The starting design is a 63-residue helical minibinder that rests its second and third helices against a mostly helical patch of its target, a LuxR family transcriptional regulator from Mycobacteriales.

Target sequence: MVDLAEQCACRSRSRRFGEGVNRPRLSNREQEALLNWLRHDSKRVAAAQMYVTEHTLSTHIERIRRKYDAVGRAAPTKAAMLARALQDGLIDIDDL

Starting design: SMTTRRRLEAVAKYVREHGLGSGYIDRHIIDDIYYALEHDPDIAEDFAEVLEKQVEKNKRENQ

Predicted complex (target, then binder):
Amino acid sequence: MVDLAEQCACRSRSRRFGEGVNRPRLSNREQEALLNWLRHDSKRVAAAQMYVTEHTLSTHIERIRRKYDAVGRAAPTKAAMLARALQDGLIDIDDL
Amino acid sequence: SMTTRRRLEAVAKYVREHGLGSGYIDRHIIDDIYYALEHDPDIAEDFAEVLEKQVEKNKRENQ
Repeated sequence: MVDLAEQCACRSRSRRFGEGVNRPRLSNREQEALLNWLRHDSKRVAAAQMYVTEHTLSTHIERIRRKYDAVGRAAPTKAAMLARALQDGLIDIDDL
Repeated sequence: SMTTRRRLEAVAKYVREHGLGSGYIDRHIIDDIYYALEHDPDIAEDFAEVLEKQVEKNKRENQ
């Protein structure tokens, strides 16, 4: 007998390539910082868009780098961070 | 690998001719591609996958 509880038709979220690779969890502010940093040629412009100082922006970016380091997926340069963020679906190329 | 390099060179050619996004990506992605190919093969393979998907999306949308 099928259970009386409704069968959940939730679509299983497909796995990203990276097959069990740990993705860091980013706060909303970290995601905002990442997007603005990747969208602009300078931290000064990116920080201005978020109404924060460059120091505050750099603190967010360094925290993101440490989260990637902690899971063994280092992103030591802006290019590496871009690749990681795109791979993990944290940003959309259309927003860049 | 040579396959990854060929894939990314095709992406780079597309970007030179058509662009890919709207800002940072269009100004910098070719340099980022070659940096990854030279310094981090795992990132280069990830780039090939994500960038090819975007190129195909753009081709569909520009029809």

All structures here are predicted, and every verdict on binding is computed from them rather than measured.

On binder helix 2, Tyr24 lies against the target's Leu38, Arg39 and Lys78, while Arg27 and His28 reach the target's Asp41. On helix 3, Ile43, Phe47 and Val50 cover the target helix from Leu82 to Gln87, and Gln54 and Lys57 meet the target's Asp94. Each step makes a mutation in the best design so far, called the baseline.

## Step 1: H28L

Does H28L, in helix 2, impair binding to the target?

Result: No, it improves predicted binding. His28 hydrogen-bonds to the target's Asp41, whereas leucine settles against the target's Lys78, Ala79 and Leu82, a largely nonpolar surface that probably suits it better. The pose shifts too: among other changes, binder Tyr24 gains hydrogen bonds to the target's Lys78 and Leu38 backbone, and binder Asp46 loses its salt bridge with target Arg84. H28L joins the baseline.

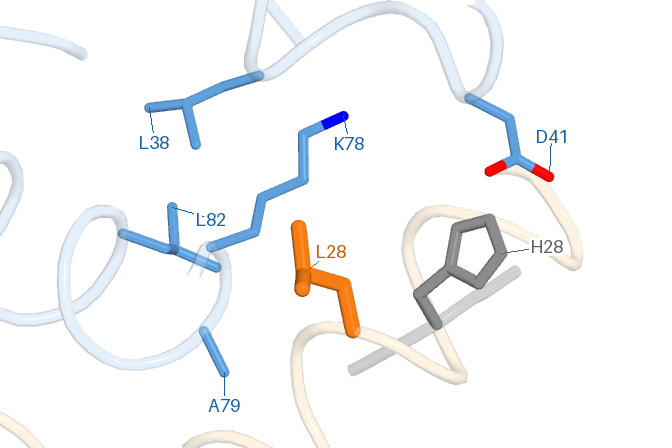
H28L, with the old side chain in gray, the new one in orange, and target residues including Asp41, Lys78, Ala79 and Leu82 in blue. These views use one predicted model apiece and draw its polar contacts as dashes; the text goes by what most predictions agree on, which may be fewer bonds.

## Step 2: I43L

Should I43L, in helix 3, be considered a downgrade from the baseline?

Result: No, it is predicted to be essentially a lateral move. Isoleucine touches the target's Ala83 and Arg84, and leucine touches Ala83 and Gln87. The two are equal in size and seem to trade comparable contacts. The baseline keeps Ile43.

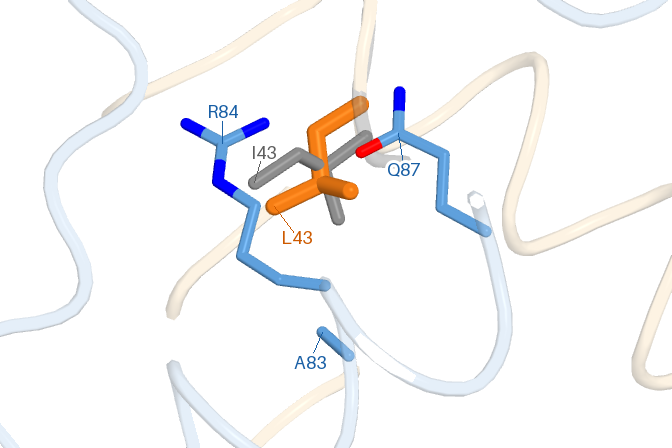
I43L beside target Ala83, Arg84 and Gln87.

## Step 3: I25W

Any binding penalty from I25W, in helix 2?

Result: Yes, a large predicted penalty. Ile25 only grazes the target's Leu38, Arg39 and Leu96, and with tryptophan the binder cannot be placed reliably. Light contact need not mean spare room, and the double ring may be too bulky here.

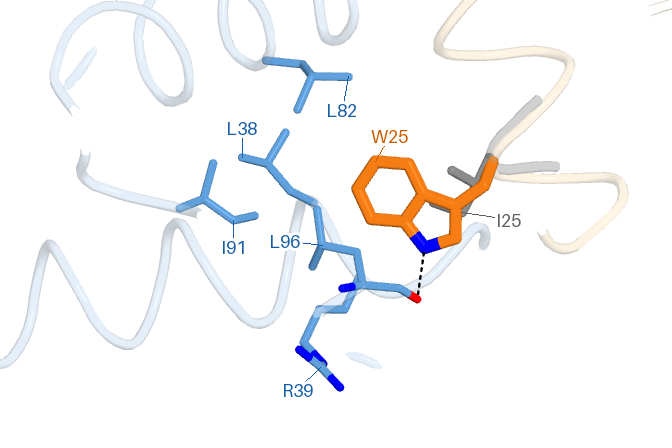
I25W near target Leu38, Arg39 and Leu96.

## Step 4: L28F

Is binding to the target diminished in the L28F variant?

Result: Yes, predicted binding is greatly diminished. Leu28 fits against the target's Lys78, Ala79 and Leu82, but phenylalanine leaves the docking uncertain. It is hydrophobic too, so the trouble may be its larger, rigid ring.

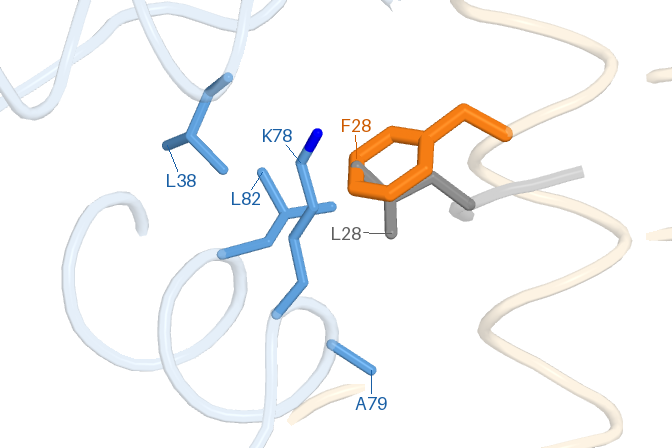
L28F among target Leu38, Lys78, Ala79 and Leu82.

## Step 5: R27P

Does R27P, in helix 2, impair binding?

Result: Yes, modelled binding is severely impaired. Arg27 has only a glancing contact with the target's Asp41, yet the variant finds no convincing position. Proline lacks the backbone hydrogen that helices use for bonding, so a disturbed helix is a likelier cause than the lost contact.

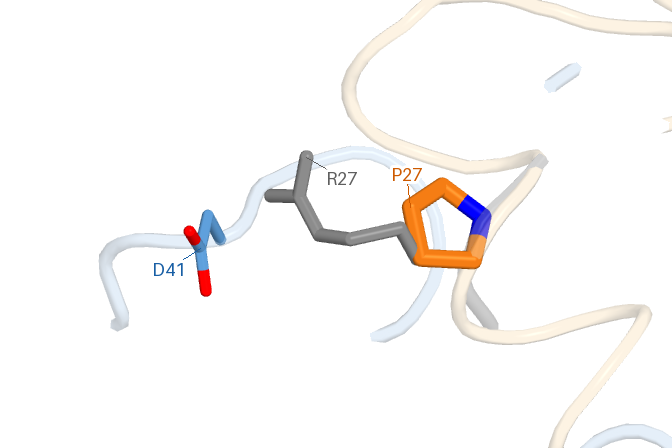
R27P laid onto the earlier design's pose, near target Asp41.

## Step 6: L28E

Is the L28E variant a downgrade from the baseline?

Result: Yes, a steep predicted downgrade. Without leucine against the target's Lys78, Ala79 and Leu82, no dependable complex emerges. Burying a carboxylate on this surface probably costs more than the nearby lysine can repay.

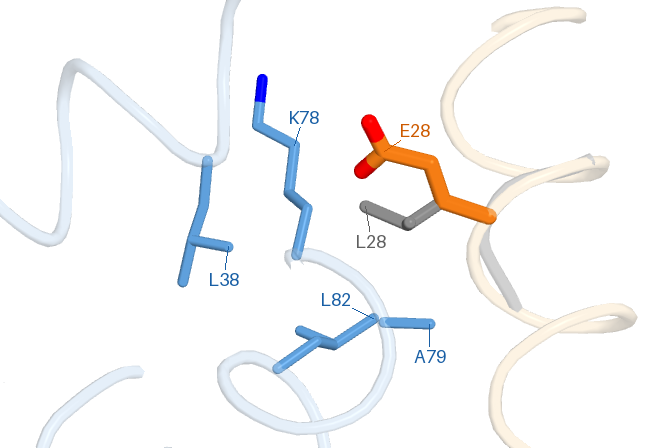
L28E laid onto the earlier design's pose, by target Lys78, Ala79 and Leu82.

## Step 7: L28M

Does L28M carry a binding penalty?

Result: Yes, a heavy one in the prediction. Methionine is nonpolar and close to leucine in volume, yet the binder's placement becomes doubtful, leaving no trustworthy contacts to explain why. The target's Lys78, Ala79 and Leu82 may favor leucine's branched shape over a longer, flexible chain.

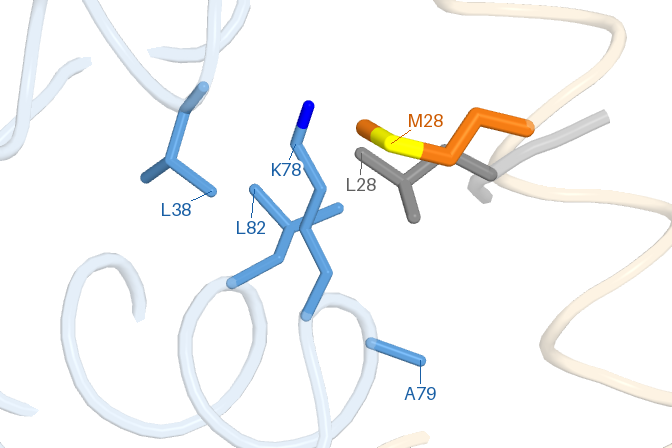
L28M with target Leu38, Lys78, Ala79 and Leu82.

## Step 8: I43Q

Is binding diminished in the I43Q variant?

Result: Yes, computed binding falls sharply. Ile43 lies against the target's Ala83 and Arg84, and with glutamine the binder has no well-defined seat. A polar amide is presumably a poor cover for alanine's methyl group and arginine's hydrocarbon stem.

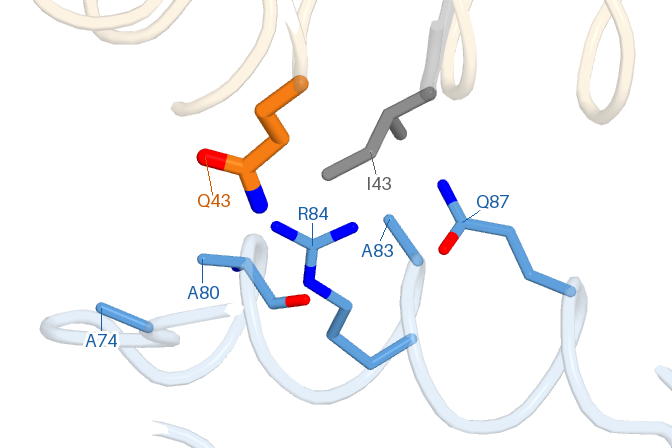
I43Q near target Ala80, Ala83, Arg84 and Gln87.

## Step 9: D32A

Does D32A, in helix 2, impair binding to the target?

Result: No, it greatly improves predicted binding. Asp32 presses against the target's Ala79, Leu82 and Ala83 and hydrogen-bonds to the Ala83 backbone. Alanine keeps only the Ala79 contact, which suggests that taking a charge off this nonpolar patch outweighs what is lost. Elsewhere, binder Tyr24 and Ile25 gain contact with target Arg39, and binder Phe47 with target Ala83. D32A is carried forward alongside H28L.

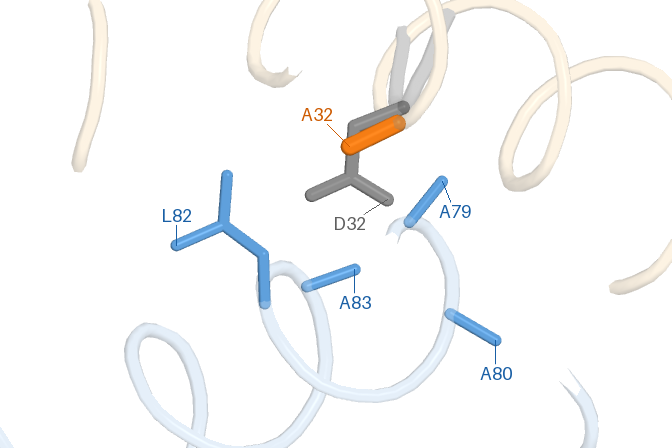
D32A facing target Ala79, Ala80, Leu82 and Ala83.

## Step 10: Q54F

Should Q54F, in helix 3, count as a downgrade?

Result: Yes, a predicted downgrade. Gln54 rests on the target's Ile93 and hydrogen-bonds to Asp94. Phenylalanine touches both but cannot make that bond, a plausible reason for the decline. Other contacts rearrange as well, with binder Ile25 leaving target Leu96 and binder Tyr35 leaving target Pro76. Gln54 stays.

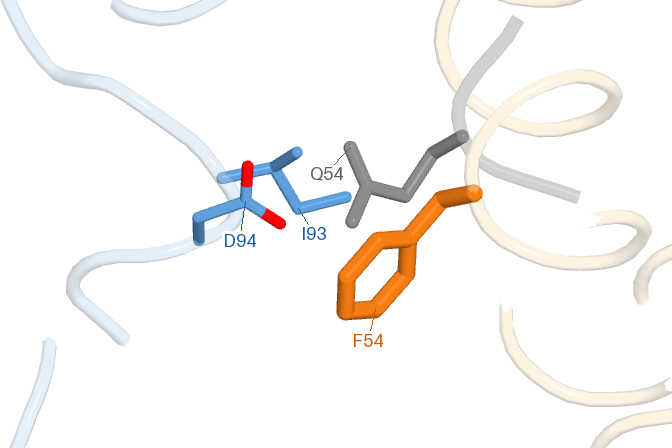
Q54F beside target Ile93 and Asp94.

## Step 11: I29R

Any binding penalty from I29R, in helix 2?

Result: Yes, a penalty is predicted. Ile29 brushes the target's Leu82 and Ile93, and arginine brushes Leu82 and Leu96. The new charge has no evident partner among these hydrophobic residues, which may explain the cost. Some packing is gained elsewhere, but binder Tyr35 again loses target Pro76.

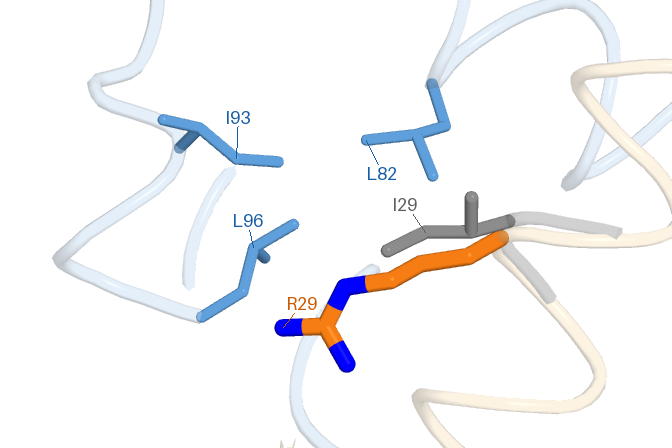
I29R near target Leu82, Ile93 and Leu96.

## Step 12: I43L

Is binding diminished by I43L on the baseline that now carries D32A?

Result: No, predicted binding is enhanced. Here isoleucine contacts only the target's Arg84, while leucine spans Ala83, Arg84 and Gln87. The same mutation is neutral in step 2, and the two backgrounds differ only by D32A, so alanine may seat the binder in a way that lets leucine add contacts. I43L enters the baseline.

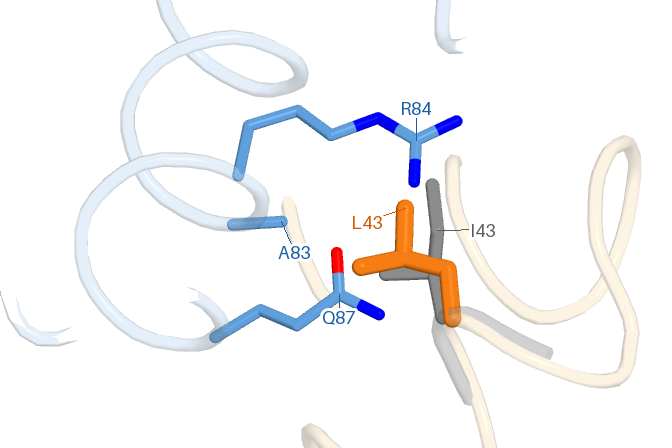
I43L against target Ala83, Arg84 and Gln87.

## Step 13: I25L

Does I25L impair binding?

Result: No, modelled binding is left intact. Either side chain leans on the target's Leu96, and a new contact between binder Tyr24 and target Leu38 brings no clear benefit. Leucine apparently offers the right bulk where tryptophan offers too much. The baseline retains Ile25.

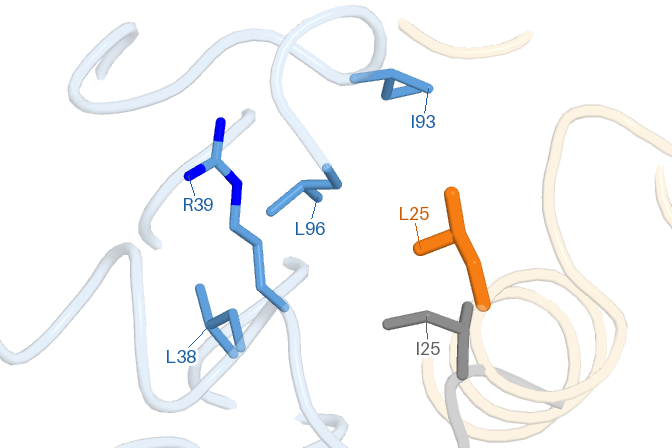
I25L with target Leu38, Arg39, Ile93 and Leu96.

## Step 14: L28E

Is L28E a downgrade with D32A and I43L in place?

Result: Yes, it is a computed downgrade. Glutamate only skims the target's Lys78, Ala79 and Leu82, where leucine sits snugly. The loss is smaller than in step 6, perhaps because the rest of the interface now holds the binder in position, but charge still seems unsuited to this surface.

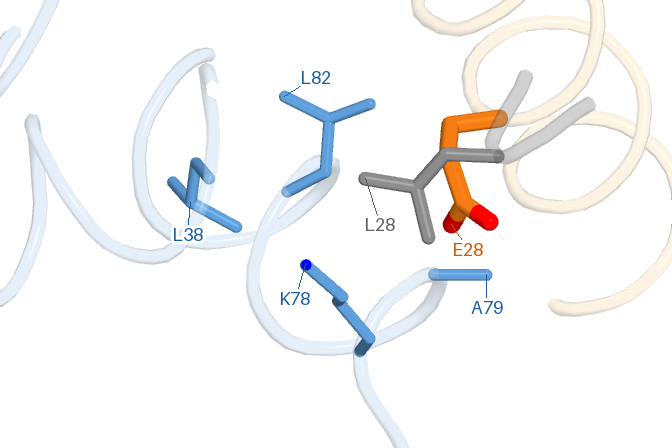
L28E among target Leu38, Lys78, Ala79 and Leu82.

## Step 15: K57H

Is there a binding penalty from K57H, in helix 3?

Result: None is predicted, and no bonus either. Lys57 forms a salt bridge with the target's Asp94, which histidine hardly reaches. The bridge seems to contribute little, as is common for charge pairs exposed to water. The baseline is unchanged.

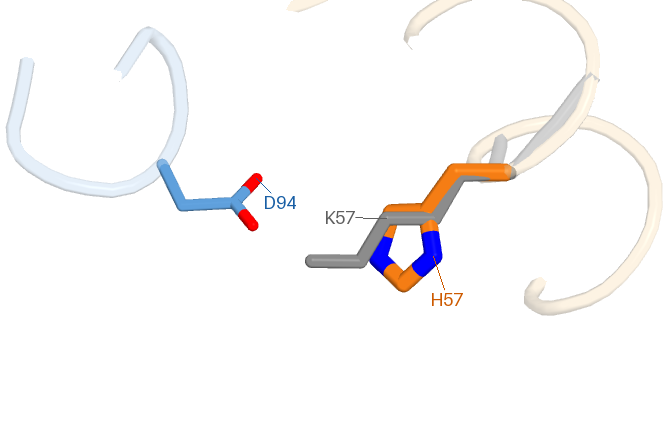
K57H near target Asp94, with the old binder laid onto the new pose.

## Step 16: F47L

Is binding diminished by F47L, in helix 3?

Result: No, it is expected to be undiminished. Leucine preserves phenylalanine's contacts with the target's Ala83 and Leu86, and binder Ala32 picks up target Leu82 and Ala83. Nonpolar coverage appears to be enough without an aromatic ring. With no clear gain, Phe47 remains.

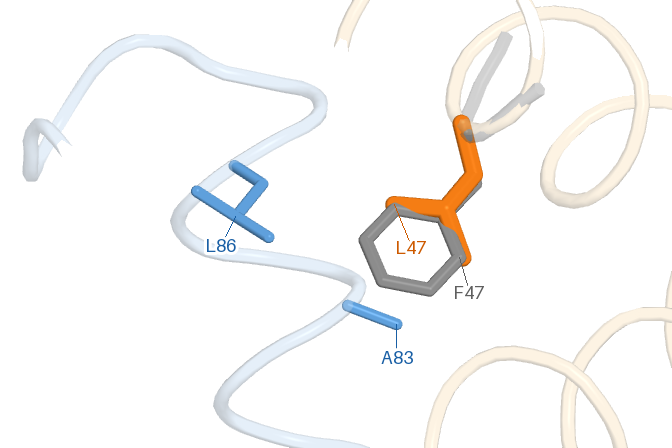
F47L facing target Ala83 and Leu86.

## Step 17: L51Q

Does L51Q, in helix 3, impair binding?

Result: Yes, predicted binding is impaired. Leu51 makes only faint contact with the target's Ile93, and glutamine is similarly marginal against Leu86 and Ile93, so the contacts do not explain the loss. Leucine might help hold the binder's own helices together.

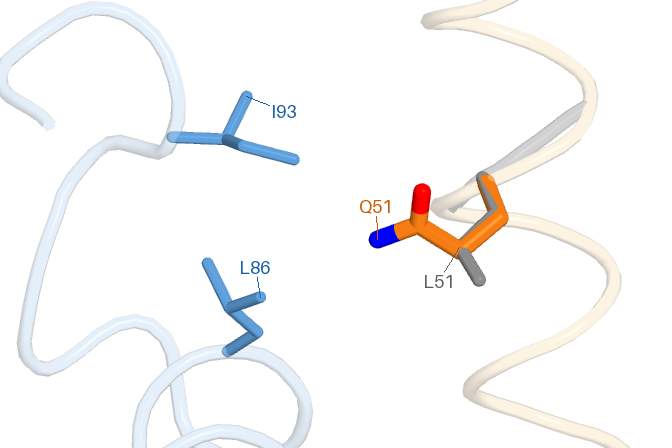
L51Q near target Leu86 and Ile93, with the old binder laid onto the new pose.

## Step 18: Y24E

Should Y24E, in helix 2, be considered a downgrade from the baseline?

Result: Yes, the prediction is a downgrade. Tyr24 lies along the target's Arg39, His40 and Asp41 and hydrogen-bonds to Lys78 and the Leu38 backbone. Glutamate keeps only the Asp41 contact, bringing like charges together. Lost packing, lost hydrogen bonds and repulsion probably all contribute, and Tyr24 stays.

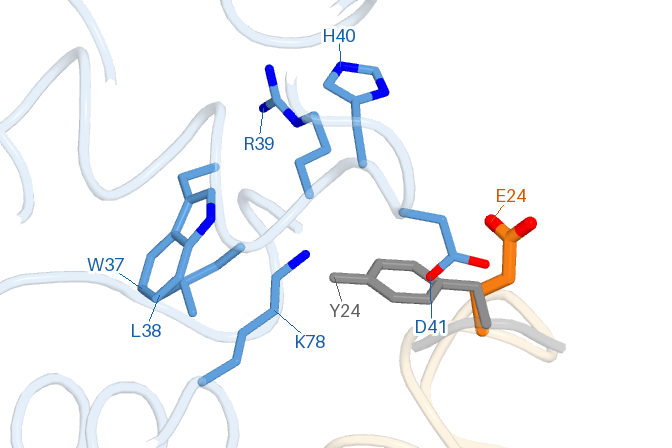
Y24E with target Leu38, Arg39, His40, Asp41 and Lys78.

## What does this target want from a binder?

The best design of the series carries H28L, D32A and I43L. Its predicted binding is far better than that of the starting design, and its interface is modelled with confidence.

Final design: SMTTRRRLEAVAKYVREHGLGSGYIDRLIIDAIYYALEHDPDLAEDFAEVLEKQVEKNKRENQ

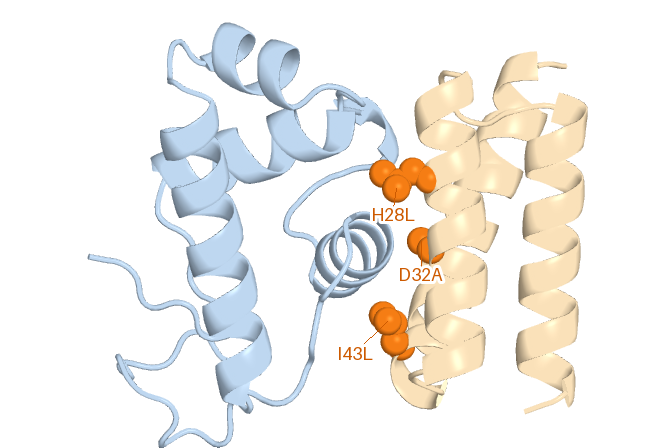
The whole final complex, with the target in pale blue, the binder in pale orange, and the side chains changed by H28L, D32A and I43L as orange spheres.

The predictions favor well-fitted nonpolar side chains over the target helix running from Lys78 to Gln87. On the binder, that means leucine at 28, where even phenylalanine and methionine fare badly, and a small, uncharged alanine at 32. Position 43 favors a branched hydrophobic residue, with leucine ahead once Ala32 is present, so a neutral mutation can be worth revisiting after the interface changes. Position 25 accepts isoleucine or leucine, and position 47 phenylalanine or leucine.

Around this center, the predictions favor binder residues that both pack and hydrogen-bond: Tyr24 between the target's Leu38 to Asp41 stretch and Lys78, and Gln54 at the target's Ile93 and Asp94. The salt bridge from binder Lys57 appears dispensable. In the final model, binder Tyr35 also meets target Pro76 and Ala80, binder Asp40 pairs with target Arg84, and binder Asp46 bonds to target Gln87, though no step tests these directly.

The predictions argue against glutamate at binder positions 24 and 28, aspartate at 32, arginine at 29 and glutamine at 43 or 51. They also disfavor bulky rings at 25, 28 and 54, and proline at 27 within helix 2.